The binder covered a stretch of β-strands and adjoining loops on a DP-EP family protein from Chromatiales, a surface that mixes aromatic and aliphatic side chains with polar and acidic ones. All structures and binding effects described here were predicted by a model, and experiments might show something different.

Target sequence: MPFCDAASPIELRVTLDKNKQAQFSYAQSGTFCDGNVELTENTTITYQLVPHKKSPKGLRITGAGFTNAFDGHIEQVTVSSDGQSIQLENNIENSGVSKYQFIFASDENDLLLVSPDPQVVNKGDDPE

Starting binder sequence: SRVYRWNLTKEEYKRKLLKIVDEVGKKNGLTEDEVRLIKALGFYLLFGEVYDGIEVSAEDIDNLPLKLARVIREVIKKYLALFEVPQ

Predicted starting complex, target first:
Amino acid sequence: MPFCDAASPIELRVTLDKNKQAQFSYAQSGTFCDGNVELTENTTITYQLVPHKKSPKGLRITGAGFTNAFDGHIEQVTVSSDGQSIQLENNIENSGVSKYQFIFASDENDLLLVSPDPQVVNKGDDPE
Amino acid sequence: SRVYRWNLTKEEYKRKLLKIVDEVGKKNGLTEDEVRLIKALGFYLLFGEVYDGIEVSAEDIDNLPLKLARVIREVIKKYLALFEVPQ
Repeated sequence: MPFCDAASPIELRVTLDKNKQAQFSYAQSGTFCDGNVELTENTTITYQLVPHKKSPKGLRITGAGFTNAFDGHIEQVTVSSDGQSIQLENNIENSGVSKYQFIFASDENDLLLVSPDPQVVNKGDDPE
Repeated sequence: SRVYRWNLTKEEYKRKLLKIVDEVGKKNGLTEDEVRLIKALGFYLLFGEVYDGIEVSAEDIDNLPLKLARVIREVIKKYLALFEVPQ
């Protein structure tokens, strides 16, 4: 499954299977991608929830966790007021990989939903 | 919208997370074992790391008792507030 294109919003779909386990998929313009992006310039990466009948009711993004973003790659995160999109402002001054998990809430349960680890691959801007 | 920025080191945020868990755990009457579990969940969710040798999974999160699910939600909310930029 290919990387997503960082220049366009990435559609994020979250559904519950019959065992109440969360299933995640990413797409752009009807084509599946793996949620990962590769950058050669400073970019704001947008993930946008898309509606689905099997999604938890009232599903919204509350934020993100980061496994290795503190190295100056992802500088800012913005969650829309309706919780339907999240933007990551990414700085490519240093090459590396930033991994993150999206964190969700819903109206159906007090359960906490966590996405798999998408990642940003920074190619770096090394004008030394 | 809610905007988040980082202004501390990863280790400083880890220490703040641990303090938040202790505070929220005391407020909610959690046992020491329950507090350690919440710390492990927080480390897994927010840093992708193992806390004190306690391995947790997405299935463990999906199967949390309601009391603990509410506690970890409160912890995460307080943790994210550390980054939030006033509008």

The 87-residue minibinder, with a strand near its N-terminus and four helices, served as the first lead. Each candidate was made from the current lead and compared with it. Residues belong to the binder unless marked as the target's.

## Candidate 1

Tyr44Ser+Leu46Arg, in helix 2, came out behind in the prediction. Tyr44 had grazed target Gln101, and Leu46 had shared a backbone hydrogen bond with target Phe66. The variant could not be placed reliably on the target, and the effects of the two swaps could not be separated.

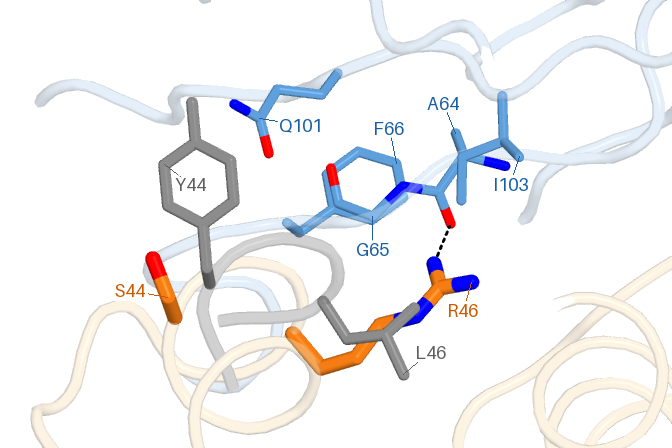
Tyr44Ser+Leu46Arg near target Phe66, Gln101 and Ile103, with old side chains in gray, new ones in orange and target residues in blue. Each close-up shows one of several predicted models, with close polar atoms joined by dashes; a bond that most other predictions lack is treated as absent in the text.

## Candidate 2

Ser1Val+Val3Pro was predicted to impair binding. Ser1 had rested against target Ser80, and Val3 against target Gln76 and Thr78. No dependable complex emerged, but proline may have distorted the binder's strand, whose backbone had paired with target Val77 and Val79.

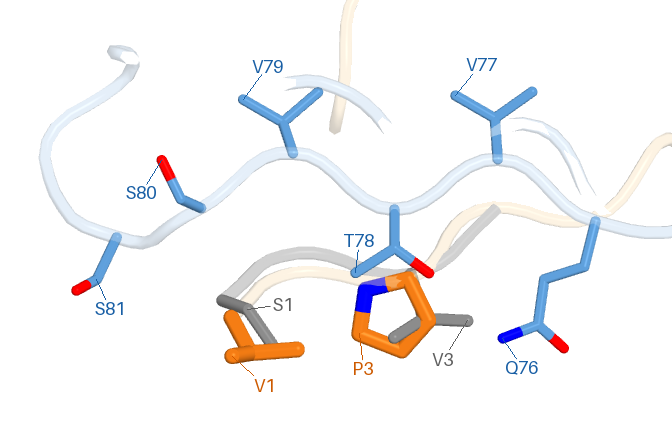
Ser1Val+Val3Pro beside target Gln76, Thr78 and Ser80.

## Candidate 3

The prediction put Trp6His behind the current lead. From the loop after the strand, Trp6 had lain against target Phe66, Phe70 and Ile74 through Val77. The smaller, more polar histidine probably could not fill this largely hydrophobic site, although its placement was uncertain.

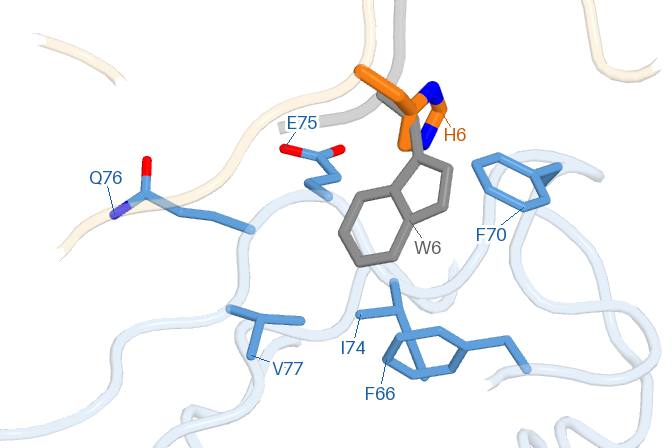
Trp6His among target Phe66, Phe70, Ile74 and Val77.

## Candidate 4

Arg73Lys, in helix 4, left predicted binding about the same. A hydrogen bond to the backbone of target Asn109 gave way to packing against target Leu112, while Trp6 lost contact with target Ile74. Another long, positive side chain apparently served equally well.

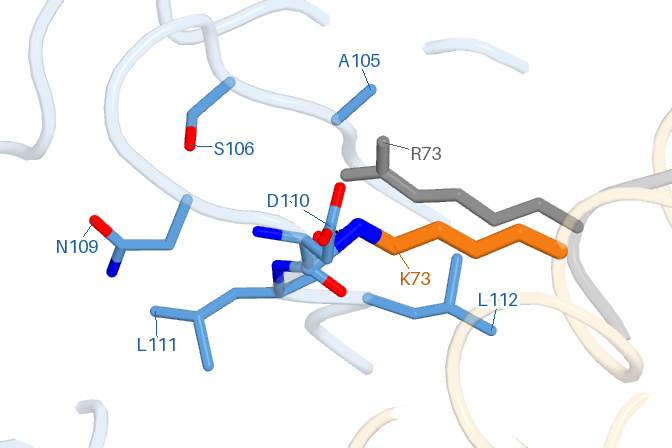
Arg73Lys near target Asn109, Asp110 and Leu112.

## Candidate 5

Arg2Glu+Arg73Asp came out far behind in the prediction. Arg2 and Arg73 had donated hydrogen bonds to the target backbone at Ile61 and Asn109, respectively, which carboxylates cannot do. Asp73 might also have been repelled by target Asp110. With no trustworthy complex and both charges reversed together, the cause remained open.

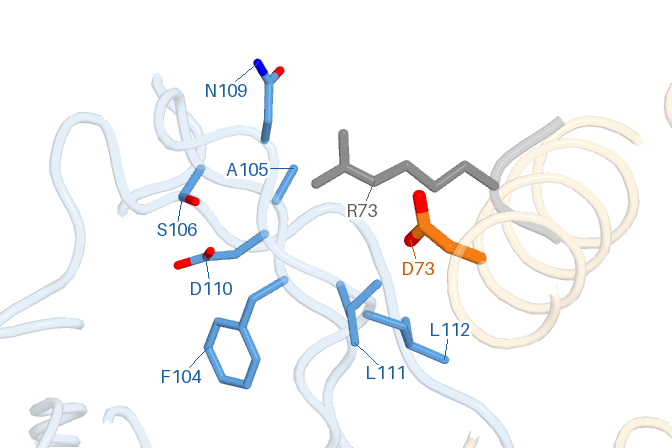
Arg73Asp near target Asn109, Asp110 and Leu111.

## Candidate 6

With Arg5Ala, modelled binding was impaired. Arg5, just past the strand, had both packed against and hydrogen-bonded to target Gln76. The new arrangement was unresolved, but alanine presumably lacked the reach and polar groups for that role.

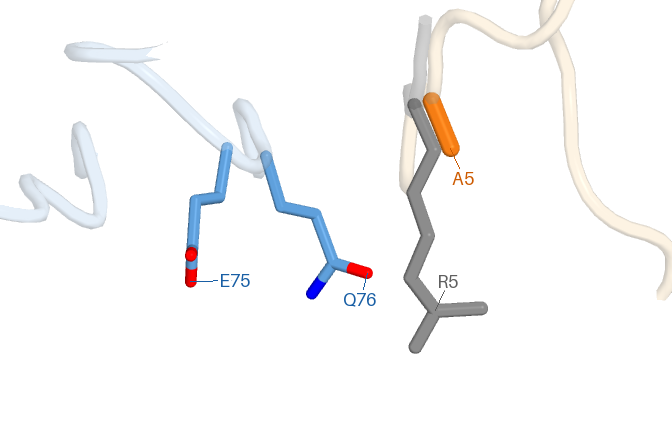
Arg5Ala beside target Glu75 and Gln76.

## Candidate 7

Trp6Pro fell behind in the prediction, with no well-defined binding position. Proline removed the broad ring that had met target Phe66, Phe70 and Val77, and it also restricts the backbone. Together with the histidine result, this suggested a need for tryptophan's large hydrophobic surface.

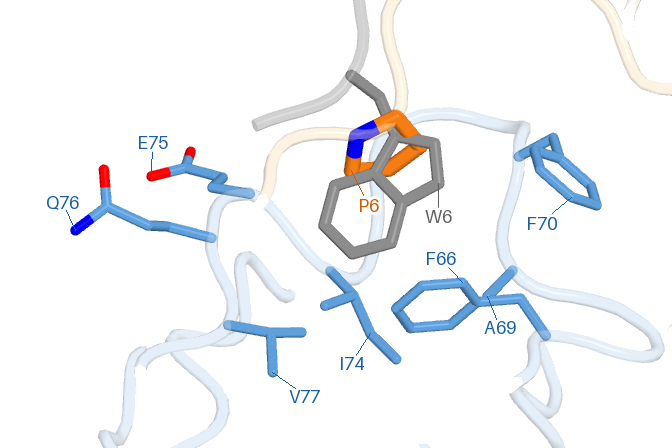
Trp6Pro among target Phe66, Ala69, Phe70 and Val77.

## Candidate 8

Leu66Thr, in helix 4, came out roughly level in the prediction. Leucine had leaned on target Asp110, whereas threonine made no lasting contact, and Arg73 lost its hydrogen bond to target Asn109. Neither interaction appeared essential.

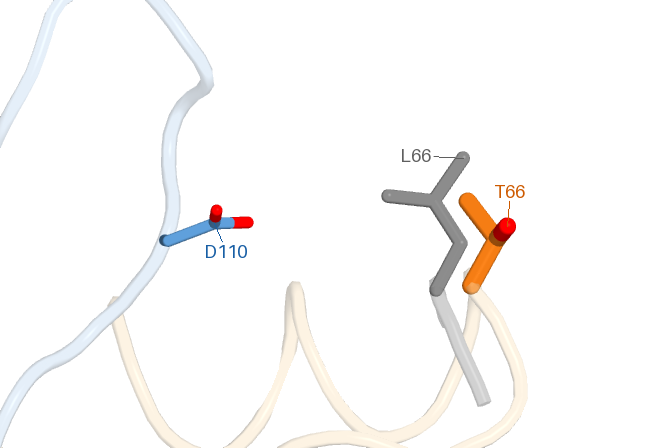
Leu66Thr beside target Asp110.

## Candidate 9

Leu46Phe was predicted to improve binding and became the current lead. This helix 2 position exchanged its backbone hydrogen bond with target Phe66 for packing against target Gly65 and Ile103. Because glycine has no side chain, it plausibly left a flat patch suited to an aromatic ring.

Elsewhere, Tyr4 gained a hydrogen bond to the backbone of target Thr62, Tyr44 gained one to target Gln101, and Trp6 reached target Ala69. Lys10 lost its bond to the backbone of target Thr67.

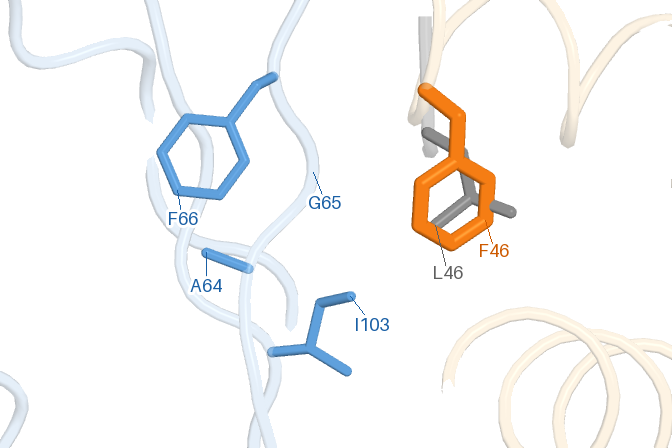
Leu46Phe near target Gly65, Phe66 and Ile103.

## Candidate 10

Arg5Ser came out behind the current lead in the prediction. Serine gave up the packing and hydrogen bond with target Gln76 and only brushed target Glu75. A new backbone hydrogen bond between Leu45 and target Phe66 did not compensate. Like alanine, serine was probably too short.

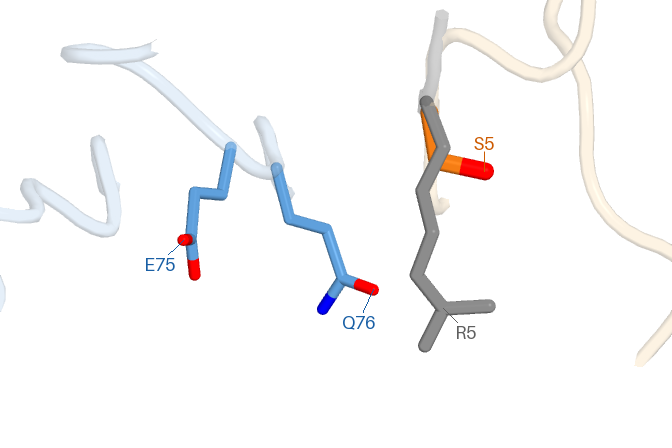
Arg5Ser beside target Glu75 and Gln76.

## Candidate 11

Asp62Asn, in helix 3, came out far ahead in the prediction and was carried forward. Aspartate had only skimmed target Leu112, Leu113 and Val114. Asparagine packed against target Leu113 and hydrogen-bonded to the backbone of target Val114. The two side chains are similar in size, so the gain likely came from removing a charge beside hydrophobic residues and adding a hydrogen-bond donor.

Leu45 also gained packing with target Gly65, as did Arg70 with target Asp110, while Tyr4 lost its bond to target Thr62.

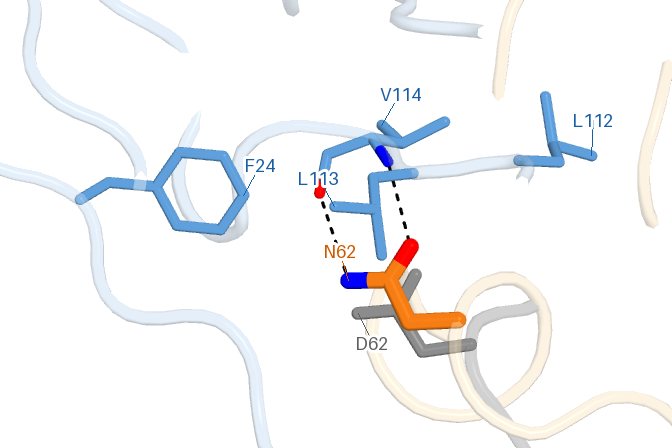
Asp62Asn near target Phe24, Leu112, Leu113 and Val114.

## Candidate 12

Tyr13Ala+Ile72Met improved predicted binding, and both swaps joined the current lead. In helix 1, Ala13 kept the contact with target Phe70, and in helix 4, Met72 kept the one with target Leu112. Phe83 newly settled against target Phe70. Alanine may have made room for it, or flexible methionine may have fitted better, but neither swap was tested alone.

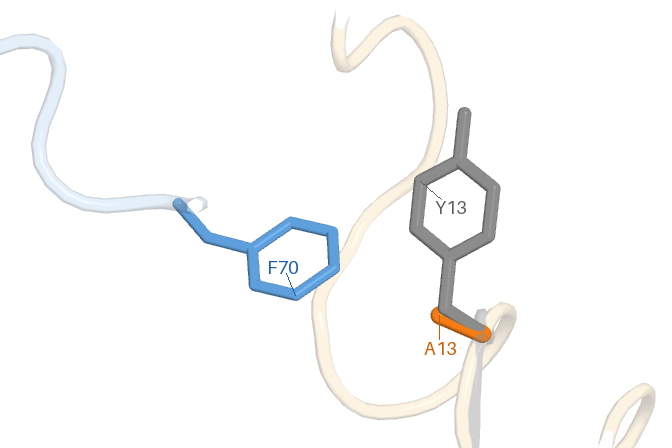
Tyr13Ala beside target Phe70.

## Candidate 13

Leu45Tyr, in helix 2, was predicted to impair binding severely. Leucine had packed against target Gly65, Gln101, Ile103 and Val114. Tyrosine reached target Ala64 and hydrogen-bonded to the target backbone at Gly65 and Gln101, but lost target Ile103.

Phe46 also parted from target Ile103, Arg73 parted from target Leu112, and Asn63 lost its hydrogen bond to target Gln21. The bulkier ring probably disturbed the surrounding fit by more than its new bonds could repay.

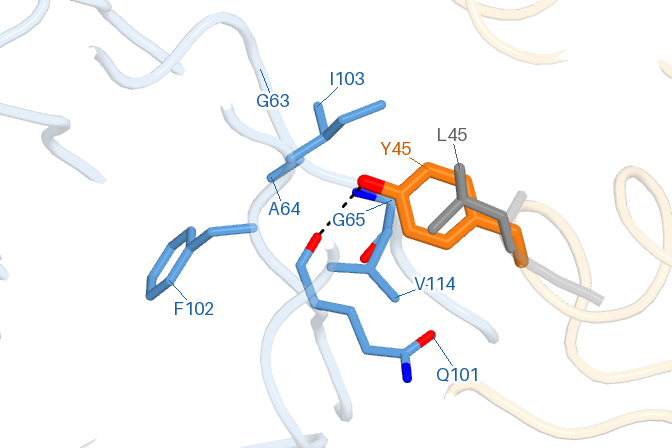
Leu45Tyr among target Gly65, Gln101, Ile103 and Val114.

## Candidate 14

Ala13Met+Phe47Leu made little difference to predicted binding. Met13 still met target Phe70, but Leu47, in helix 2, lost that contact and only grazed target Phe66 and Thr67. Trp6 and Phe83 also left target Phe70, and Arg73 lost a salt bridge to target Asp110, while Leu80 gained packing with target Thr62. The contacts did not readily explain why these losses cost so little.

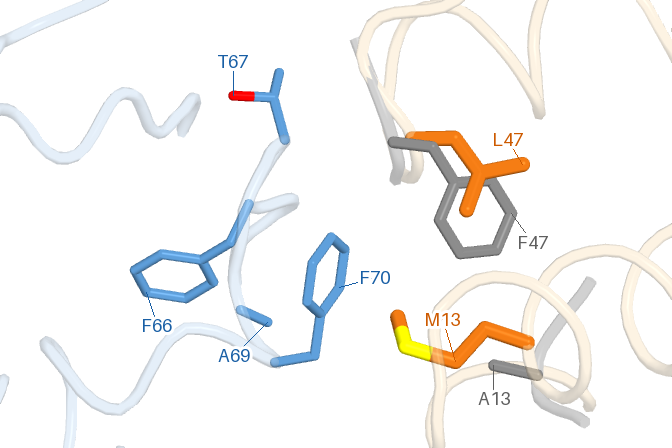
Ala13Met+Phe47Leu near target Phe66, Thr67 and Phe70.

## Candidate 15

The prediction placed Glu59Tyr about even with the current lead. Glutamate, in helix 3, had no persistent target partner, and tyrosine made only glancing contact with target Gln21, consistent with a peripheral position. The salt bridge from Arg73 to target Asp110 was lost without evident cost.

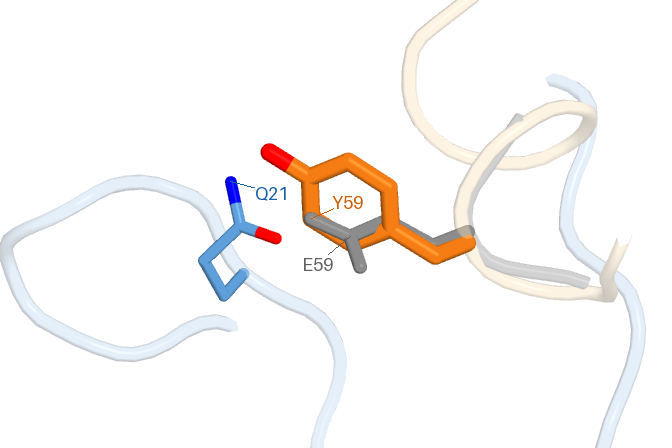
Glu59Tyr beside target Gln21.

## Candidate 16

Predicted binding was essentially unchanged by Leu8Met+Arg36Lys. Loop position 8 stayed at the fringe of target Phe70, and position 36 in helix 2 still had no stable contact, so these conservative swaps probably had little to alter. Leu80 gained contact with target Thr62, and Arg73 lost its salt bridge to target Asp110.

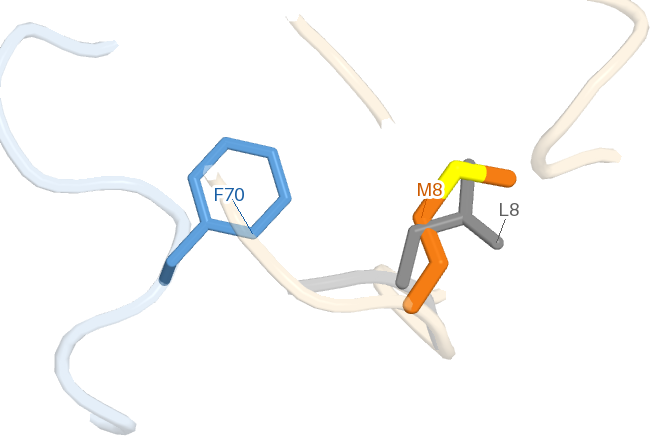
Leu8Met beside target Phe70.

## Candidate 17

Ser1Tyr came out neither clearly ahead nor behind in the prediction. Tyr1 kept the contact with target Ser80, added packing with target Thr78 and formed a hydrogen bond from its backbone to target Ser81. Val3 lost its own contact with target Thr78, which may have offset these additions.

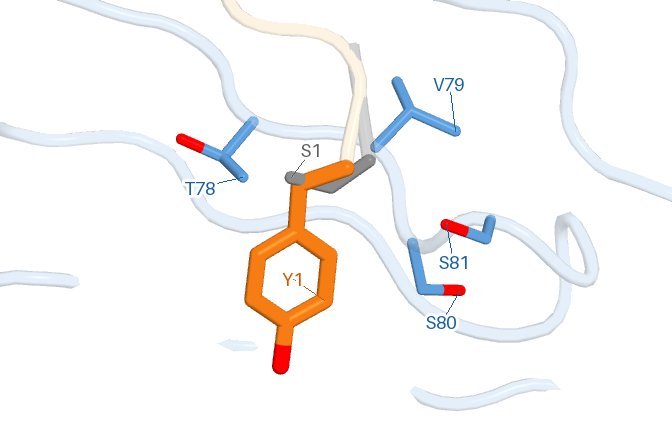
Ser1Tyr near target Thr78, Ser80 and Ser81.

## Overall best design

Candidate 12, carrying Tyr13Ala+Leu46Phe+Asp62Asn+Ile72Met, was the best of the series. It came out far ahead of the starting binder in the prediction, and its interface was modelled with confidence.

Final binder sequence: SRVYRWNLTKEEAKRKLLKIVDEVGKKNGLTEDEVRLIKALGFYLFFGEVYDGIEVSAEDINNLPLKLARVMREVIKKYLALFEVPQ

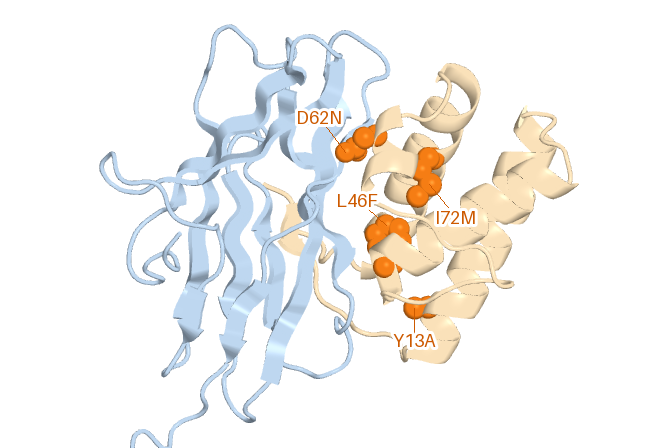
The final complex, with the target in pale blue, the binder in pale orange and the side chains of Tyr13Ala+Leu46Phe+Asp62Asn+Ile72Met as orange spheres.

## What the target wants from a binder

The predictions favored a binder strand paired with target Val77 and Val79, followed by a long hydrogen-bonding side chain, Arg5, at target Gln76 and a large aromatic one, Trp6, near target Phe66 and Phe70. Over target Gly65 and Ile103, they favored aliphatic Leu45 beside aromatic Phe46. The largest predicted gain came from a neutral amide, Asn62, at the backbone of target Val114. In helix 4, hydrophobic Met72 and Ile76 covered target Leu112, with Arg70 and Arg73 beside target Asp110; lysine was also tolerated at position 73.

The predictions argued against short side chains at position 5, histidine or proline at 6, tyrosine at 45 and aspartate at 62. Proline in the strand and acidic residues at 2 and 73 also looked unfavorable, although they were tested only in paired swaps. The swaps tried at positions 8, 36, 59 and 66 mattered little, and extra hydrogen bonds did not ensure better predicted binding when nearby packing was lost.